# Minibinder swaps against a cyanobacterial DUF3598 protein

The binder covered a surface formed mostly by β-strands of a DUF3598 domain-containing protein from Cyanophyceae. Aromatic and aliphatic side chains lined this surface, interspersed with charged ones and bordered by a loop.

Target sequence: MSEIANYQVFPKHVGHWEGTVRFLDAQLQETKHYKINQEFAAVAGKWVITNTYGFADGTSLTHSFDVIPTGKGQVEVHSTEARFSETRMKAGEYGEDTVIFQVINSTTGHIQESETITLIQENSAALPQKRVRTAQLFQPDGVFKGLLVIEERRIS

Starting minibinder, 68 residues: PPPPRMSPPERDMLRRLEDLVDDYLDNGAGAFDAISDDEEEIVFILFYLSRNFPDNDEVRDAAARFFR

Predicted complex (target, then binder):
């Protein structure tokens, strides 16, 4: 098992992020958006992601994920939530600023989500202050469902 | 004092909630960051019923099942 200090991109995500999730349907029309706050924390040889989504009526929903290093810039992602019980989630680092993340349906083997996550360095700050996440989404049978566009700024 | 009684429309909301949570637990194939309309509806109903019936065991059970 690789030590998290040996990764190049995942450590740069550590912190607290705030932004907006926009969903575009299969005709590329934005039909839904909501707020996201994400904590990305290093904990005992892994990372833990906590996402809180905020909705227009003032309600919210929180999801939590373990990000477990598997070596060579790769990770497995795990959640105890039932909505992810039939999925395998994994990601890898590419270059100095990019992570590619995938959600794979365990029953069908189809990719349900393929996400590119890019850190944006805007100045000479030690840590990137912005990131962009874009994802293609698919139904369990492989039919294109739409896109996510997620723009986030570091708040700590 | 005794707990407040749910009105017939509020009982219908609880039934709807239980059905939505059942479907959510059965359908396990989610996407990261893609929050469904059903999940938003679950959250809305739980917010309403938990606030108005904080000691109701059926509402507490539905919440525990959704968040487990």
């Amino acid at each position: 098992m690789s030590e998290i200090a040996n990764y190049q991109v995942f450590p740069k995500h550590v912190g607290h992020w705030e932004g907006t999730v926009r969903f575009l349907d299969a005709q590329l029309q934005e039909t839904k958006h909501y707020k996201i706050n994400q904590e990305f924390a290093a904990v005992a040889g892994k990372w833990v992601i906590t996402n809180t989504y905020g909705f227009a009526d003032g309600t919210s929903l929180t999801h939590s994920f373990d990000v477990i290093p598997t070596g060579k810039g790769q990770v497995e992602v795990h959640s105890t939530e039932a909505r992810f019980s039939e999925t395998r989630m994994k990601a890898g680092e590419y270059g100095e600023d990019t992570v590619i993340f995938q959600v794979i349906n365990s029953t069908t083997g189809h990719i349900q989500e393929s996400e590119t996550i890019t850190l944006i360095q805007e100045n000479s700050a030690a840590l990137p202050q912005k990131r962009v996440r874009t994802a293609q989404l698919f139904q369990p049978d492989g039919v294109f469902k739409g896109l996510l566009v997620i723009e986030e700024r570091r708040i700590s | 004092p005794p707990p407040p009684r749910m009105s017939p429309p509020e009982r219908d909301m609880l039934r709807r909630l239980e059905d939505l949570v059942d479907d959510y637990l059965d359908n396990g194939a989610g996407a990261f960051d893609a929050i469904s309309d059903d999940e938003e509806e679950i959250v809305f109903i739980l917010f309403y019923l938990s606030r108005n019936f904080p000691d109701n065991d059926e509402v507490r059970d539905a919440a525990a099942r959704f968040f487990r």

The binder met the target mainly through the loop after its first helix and through its second helix. All structures and binding outcomes here were computed, and none came from measurement. Each variant was built on, and compared with, the best design up to that point, called the reference.

## 1. p.Leu25Gly and p.Glu39Ile

Binder Leu25, in helix 1, grazed target Ala82, while Glu39, in helix 2, formed a salt bridge with target Arg83. The doubly swapped binder was predicted to grip the target far less tightly.

No reliable pose emerged. Losing the charge pair or loosening a helix with glycine could have been responsible, but this variant did not separate the two.

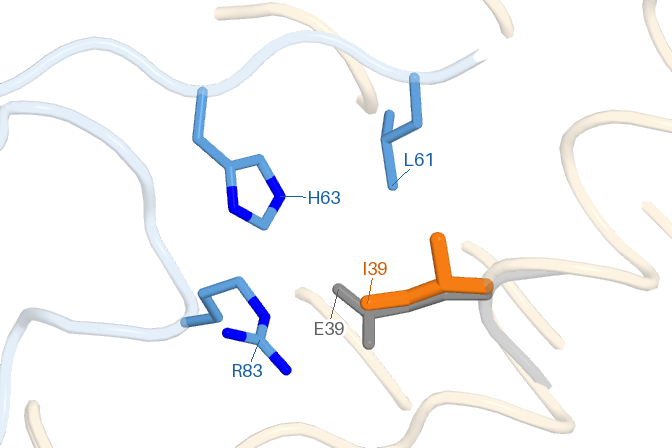
p.Glu39Ile laid onto the earlier pose, with the old side chain gray, the new one orange, and target Leu61, His63 and Arg83 blue. Throughout, dashed lines are the polar contacts of just the one model drawn; some don't hold up in repeat predictions, and the text doesn't count them.

## 2. p.Ala34Glu

Ala34, in the binder's loop, rested against target Leu148 and hydrogen-bonded through its backbone to target Arg83. The prediction was that p.Ala34Glu strengthened binding, and the swap was kept.

Glu34 retained the backbone bond and reached target Leu137 and Lys145, forming a salt bridge with the lysine. The longer acidic side chain probably exploited a charge that alanine could not.

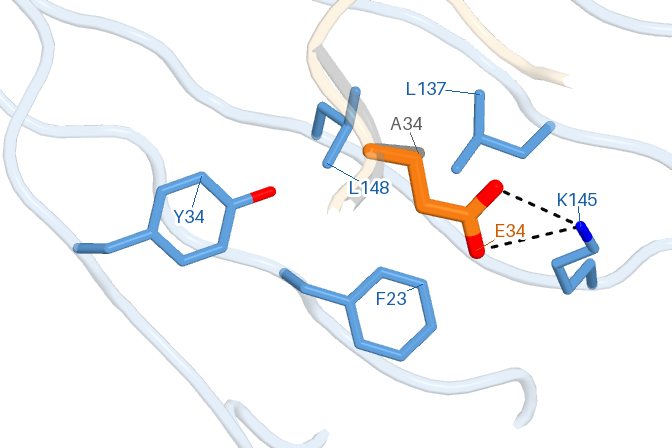
p.Ala34Glu among target Phe23, Tyr34, Leu137, Lys145 and Leu148.

## 3. p.Phe67Lys

Binder Phe67, in helix 3, only brushed target Leu61. As a result of p.Phe67Lys, predicted affinity increased, and this variant became the reference.

Lys67 made no consistent target contact, so the contacts did not explain the gain. Lysine may simply have suited an exposed position better than a hydrophobic ring.

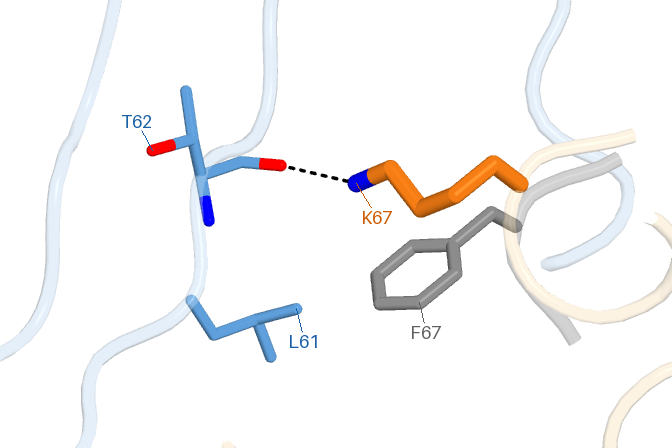
p.Phe67Lys near target Leu61 and Thr62.

## 4. p.Tyr24Met

Binder Tyr24, in helix 1, lay against target Arg83. Carrying p.Tyr24Met, the binder was expected to bind less readily.

Met24 found no steady partner, although binder Leu25 gained contact with target Ala82 and binder Lys67 paired with target Glu81. An aromatic ring can stack on arginine's flat charged group, and that loss probably outweighed the additions.

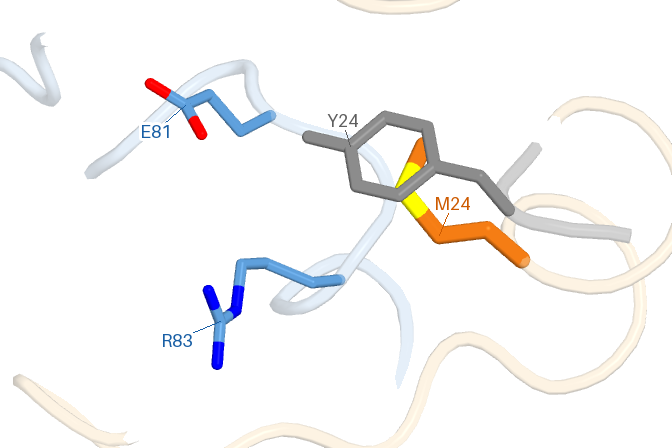
p.Tyr24Met beside target Glu81 and Arg83.

## 5. p.Asp33Tyr

Asp33, in the binder's loop, formed a salt bridge with target Arg133 and hydrogen bonds with target Tyr34, Asn51 and Tyr53, while sitting near the like-charged target Glu115. According to the prediction, the p.Asp33Tyr variant bound far worse than the reference.

The binder could not be placed with confidence. A bulky neutral ring probably neither fitted this polar site nor satisfied its arginine.

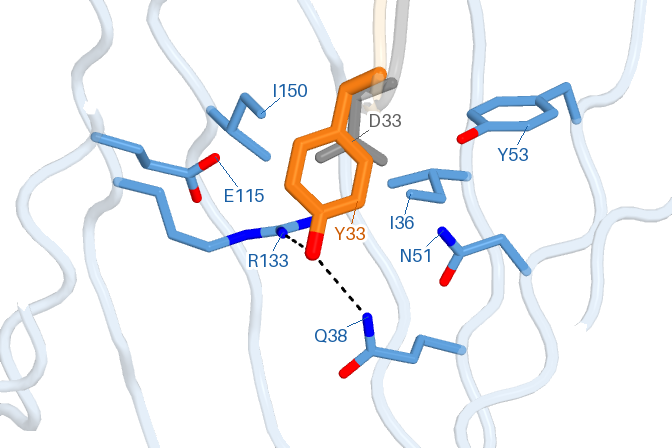
p.Asp33Tyr among target Asn51, Tyr53, Glu115, Arg133 and Ile150.

## 6. p.Asp26Lys

Binder Asp26, in helix 1, made only glancing contact with target Glu86. Computed affinity following p.Asp26Lys turned out essentially unchanged, and the reference stayed.

Lys26 was just as marginal a neighbor of that glutamate. The position was apparently too peripheral for a charge reversal to matter.

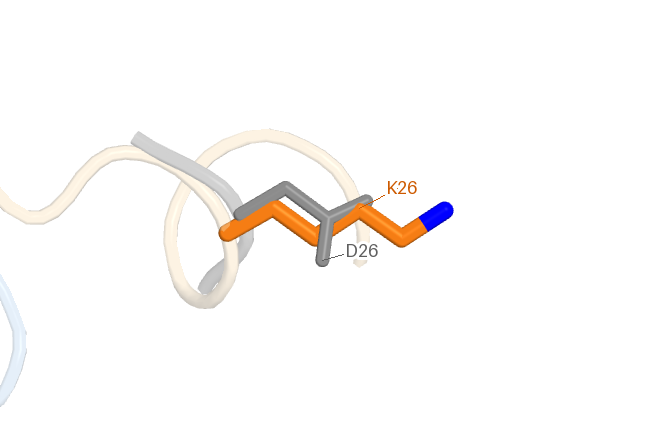
p.Asp26Lys, with no target residue close enough to draw.

## 7. p.Glu39Gln and p.Val43Ala

In helix 2, binder Glu39 touched target Leu61 and paired with target Arg83, while binder Val43 covered target Thr59 and Leu61. This form of the binder was modelled as gripping much less tightly.

Gln39 only skimmed its target neighbors, and Ala43 held Leu61 alone. The binder's loop gained some contacts but lost backbone bonds to target Ser85, Glu86 and Gln112. The missing salt bridge and the reduced hydrophobic cover were both plausible causes.

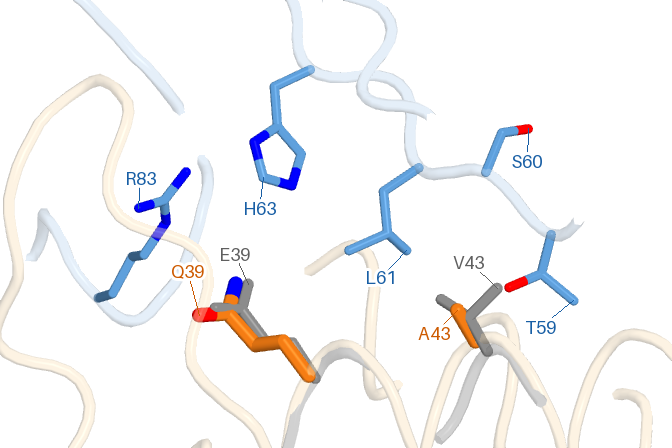
p.Glu39Gln and p.Val43Ala against target Thr59, Leu61, His63 and Arg83.

## 8. p.Phe32Tyr

Phe32, in the binder's loop, nestled against target Ile49, Phe65 and Phe101, with a backbone bond to target Glu113. The prediction suggested that p.Phe32Tyr left binding about the same, and the swap was not kept.

Tyr32 retained these contacts except Ile49 and added a hydrogen bond to target Asn51, while binder Asp33 lost its backbone bond to target Tyr53. The gains and losses may have cancelled.

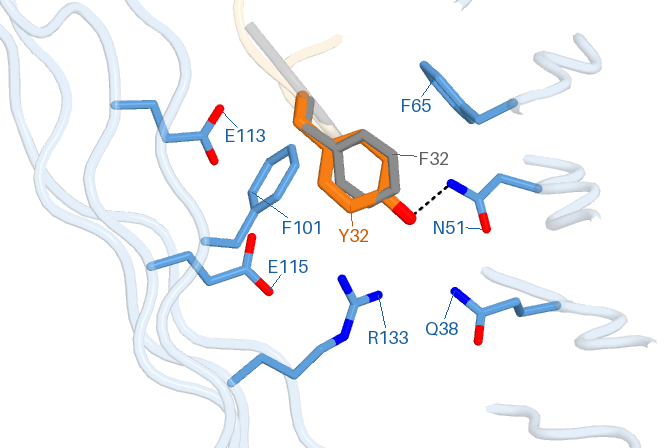
p.Phe32Tyr among target Asn51, Phe65, Phe101 and Glu113.

## 9. p.Glu40Asp

Binder Glu40, in helix 2, formed a salt bridge with target Lys32 and leaned on target Phe55. As a result of p.Glu40Asp, predicted affinity decreased sharply.

Asp40 scarcely reached either partner. Its charge was the same but its side chain was one carbon shorter, which suggested that reach mattered here.

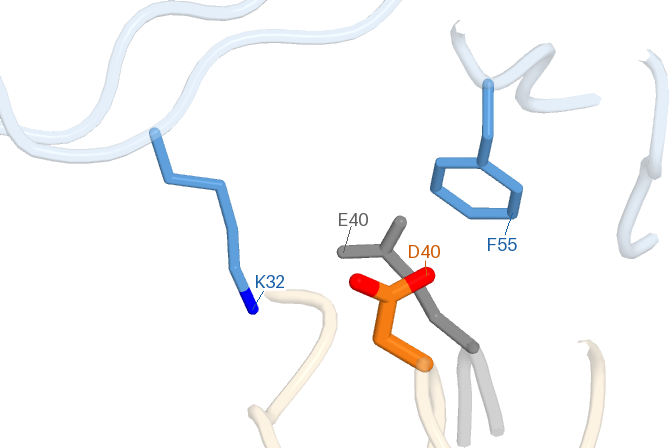
p.Glu40Asp beside target Lys32 and Phe55.

## 10. p.Leu25Phe

Binder Leu25 lay at the edge of the interface, in faint contact with target Ala82. With p.Leu25Phe in place, the binder was predicted to bind less readily.

Phe25 made fuller contact with that alanine, so the contacts did not account for the decline. The ring may have been awkward for the binder's own fold.

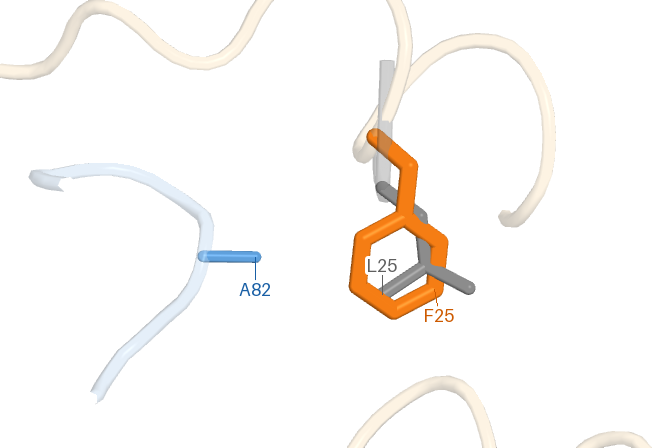
p.Leu25Phe next to target Ala82.

## 11. p.Ile35Ala and p.Glu39Gln

Ile35, in the binder's loop, sat among target Tyr34, Tyr53, Phe55 and Leu61, its backbone bonded to target Lys32 and Tyr34. Binder Glu39 paired with target Arg83. According to the prediction, this variant bound far worse than the reference.

It yielded no dependable pose. Alanine probably left the hydrophobic patch underfilled, and glutamine lacked the charge for a salt bridge, but neither swap could be blamed individually.

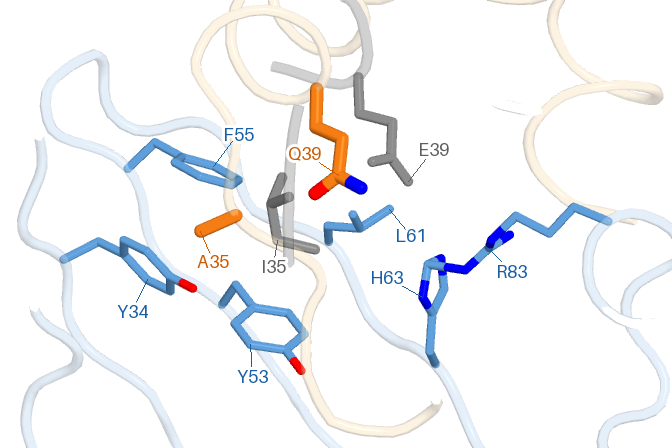
p.Ile35Ala and p.Glu39Gln with target Tyr34, Tyr53, Phe55, Leu61 and Arg83.

## 12. p.Glu34Asp

Binder Glu34 paired with target Lys145, touched target Leu137 and made a backbone bond to target Arg83. Modelled affinity following p.Glu34Asp turned out much lower.

Asp34 kept the first two contacts but lost the backbone bond. It also paired with target Lys32, which lost its salt bridge to binder Glu40. The shorter acid may have shifted the loop and drawn that lysine away from helix 2.

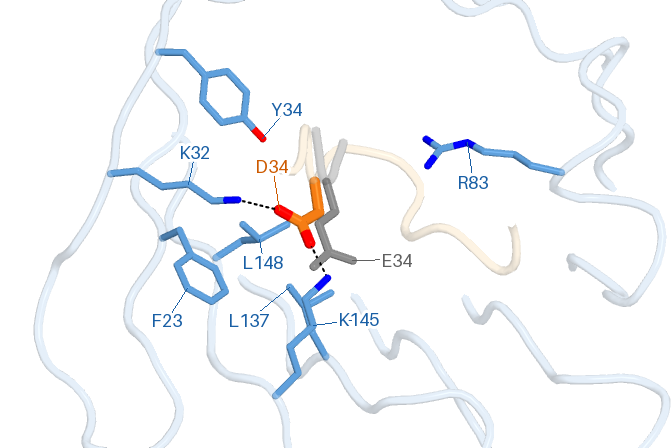
p.Glu34Asp among target Lys32, Arg83, Leu137 and Lys145.

## 13. p.Ala31Pro and p.Ile35Leu

In the binder's loop, Ala31 touched target Glu113, and Ile35 filled the largely aromatic patch around target Tyr53. The resulting binder was predicted to grip far less tightly.

Its placement was too uncertain to read contacts from. Proline restricts the backbone, and leucine branches at a different carbon from isoleucine, so either could have spoiled the loop's fit.

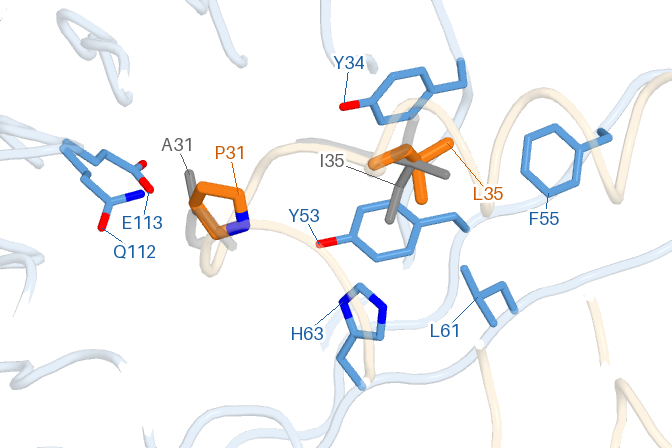
p.Ala31Pro and p.Ile35Leu with target Tyr34, Tyr53, Phe55, Leu61 and Glu113.

## 14. p.Asp33Glu

The side chain of binder Asp33 linked target Asn51, Tyr53 and Arg133. The computed result was that p.Asp33Glu weakened binding.

Glu33 kept the salt bridge to Arg133 but lost the hydrogen bonds to Asn51 and Tyr53, and it lay near target Glu113 as well as Glu115. The retained charge may explain why it fared less badly than tyrosine, while the hydrogen bonds seemed to need aspartate's length.

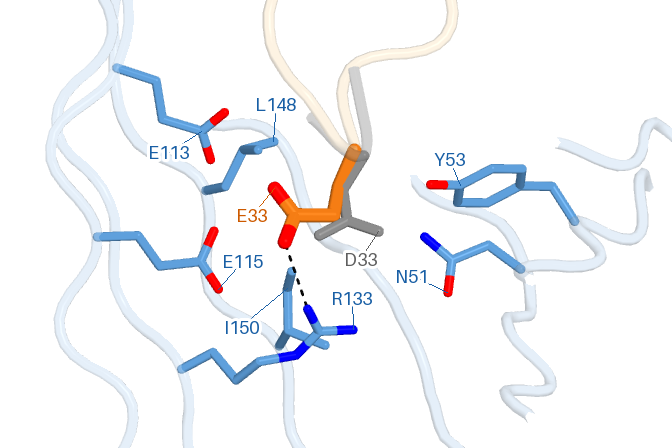
p.Asp33Glu among target Asn51, Tyr53, Glu113, Glu115 and Arg133.

## 15. p.Glu39Val

Binder Glu39 rested on target Leu61 and offered its charge to target Arg83. As a result of p.Glu39Val, expected affinity fell steeply.

No trustworthy pose was found. Valine is uncharged and less suited to helices than glutamate. The variants carrying isoleucine or glutamine here had also fared badly, though alongside other swaps, making the lost salt bridge a likely common factor.

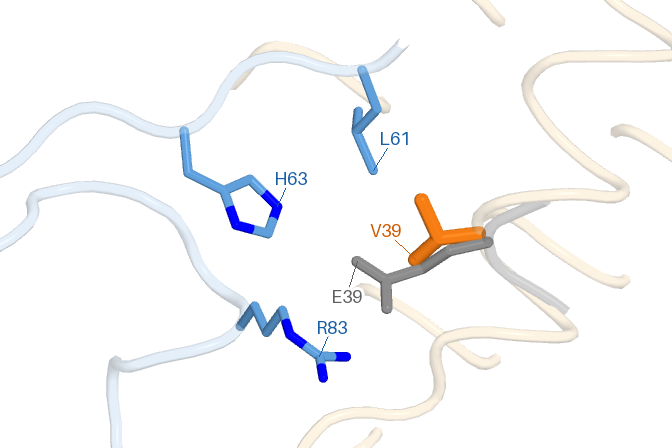
p.Glu39Val laid onto the earlier pose, near target Leu61, His63 and Arg83.

## 16. p.Ala29Gly and p.Ala31Gly

In the binder's loop, Ala29 made a backbone bond to target Gln112, and Ala31 lay against target Glu113. With both swaps, the binder was predicted to bind more readily and became the reference.

Gly29 only grazed target Arg83, while Gly31 formed a backbone bond to it. Binder Phe32 gained a backbone bond to target Tyr53 and contact with target Met89, although binder Gly28 and Gly30 lost backbone bonds to the target. Added flexibility may have let the loop settle better, but neither glycine was tested alone.

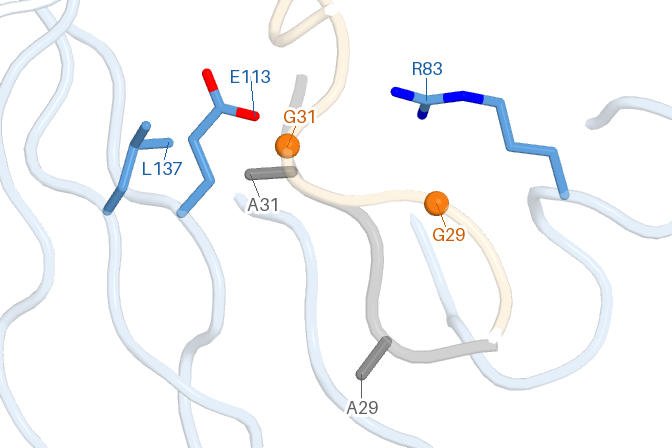
p.Ala29Gly and p.Ala31Gly, with the old binder laid onto the new pose, near target Arg83, Glu113 and Leu137.

## 17. p.Phe66Leu

Binder Phe66, in helix 3, pressed against target Leu61. According to the prediction, the p.Phe66Leu variant bound far worse than the reference.

Leu66 lost that contact and merely brushed target Glu81 and Ala82. Among other shifts, binder Val43 left target Thr59, and binder Lys67 lost a hydrogen bond to the backbone of target Thr62. The large ring probably helped seat helices 2 and 3 on the strands.

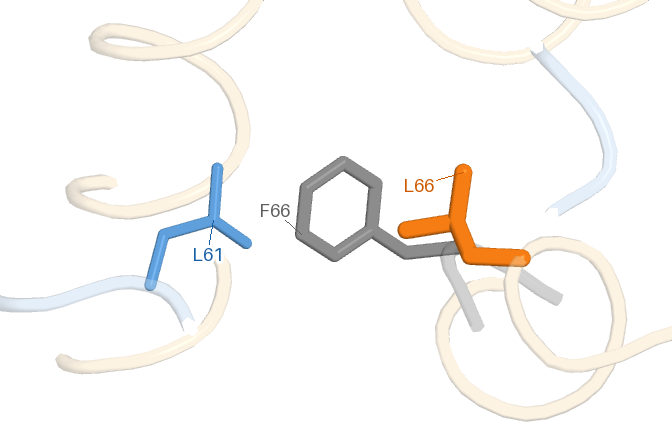
p.Phe66Leu beside target Leu61.

## The final design

The best design was variant 16, which carried p.Ala29Gly, p.Ala31Gly, p.Ala34Glu and p.Phe67Lys. It was predicted to bind far better than the starting design, with a confidently modelled interface. In this complex, binder Lys67 reached both target Glu81 and the backbone of target Thr62.

Final sequence: PPPPRMSPPERDMLRRLEDLVDDYLDNGGGGFDEISDDEEEIVFILFYLSRNFPDNDEVRDAAARFKR

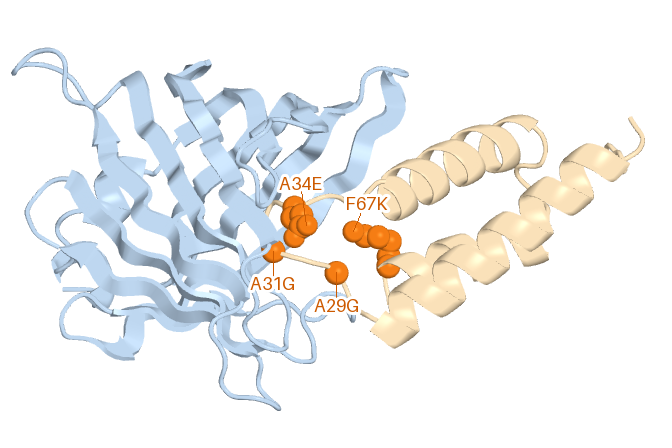
The final complex, with the target pale blue, the binder pale orange and the side chains that differ from the start as orange spheres.

## What this target wants from a binder

The predictions favored a closely fitted loop at binder positions 32 to 35. Position 32 accepted phenylalanine or tyrosine against target Phe65 and Phe101. Position 33 preferred aspartate for target Asn51, Tyr53 and Arg133, and position 34 preferred glutamate for target Lys145. Isoleucine at 35 and glycines at 29 and 31 were also favored, on evidence from paired swaps only.

On the binder's helices, the predictions favored glutamates at 39 and 40 for target Arg83 and Lys32, respectively, tyrosine at 24 against target Arg83, and phenylalanine at 66 on target Leu61. Valine at 43 probably added useful hydrophobic cover, and lysine did better than phenylalanine at 67.

The models disfavored removing the charge at binder position 33 or 39, replacing the ring at 24 or 66, and adding one at 25. Even exchanging aspartate and glutamate lowered predicted binding at 33, 34 and 40, so each of these acids appeared to need a particular length as well as its charge.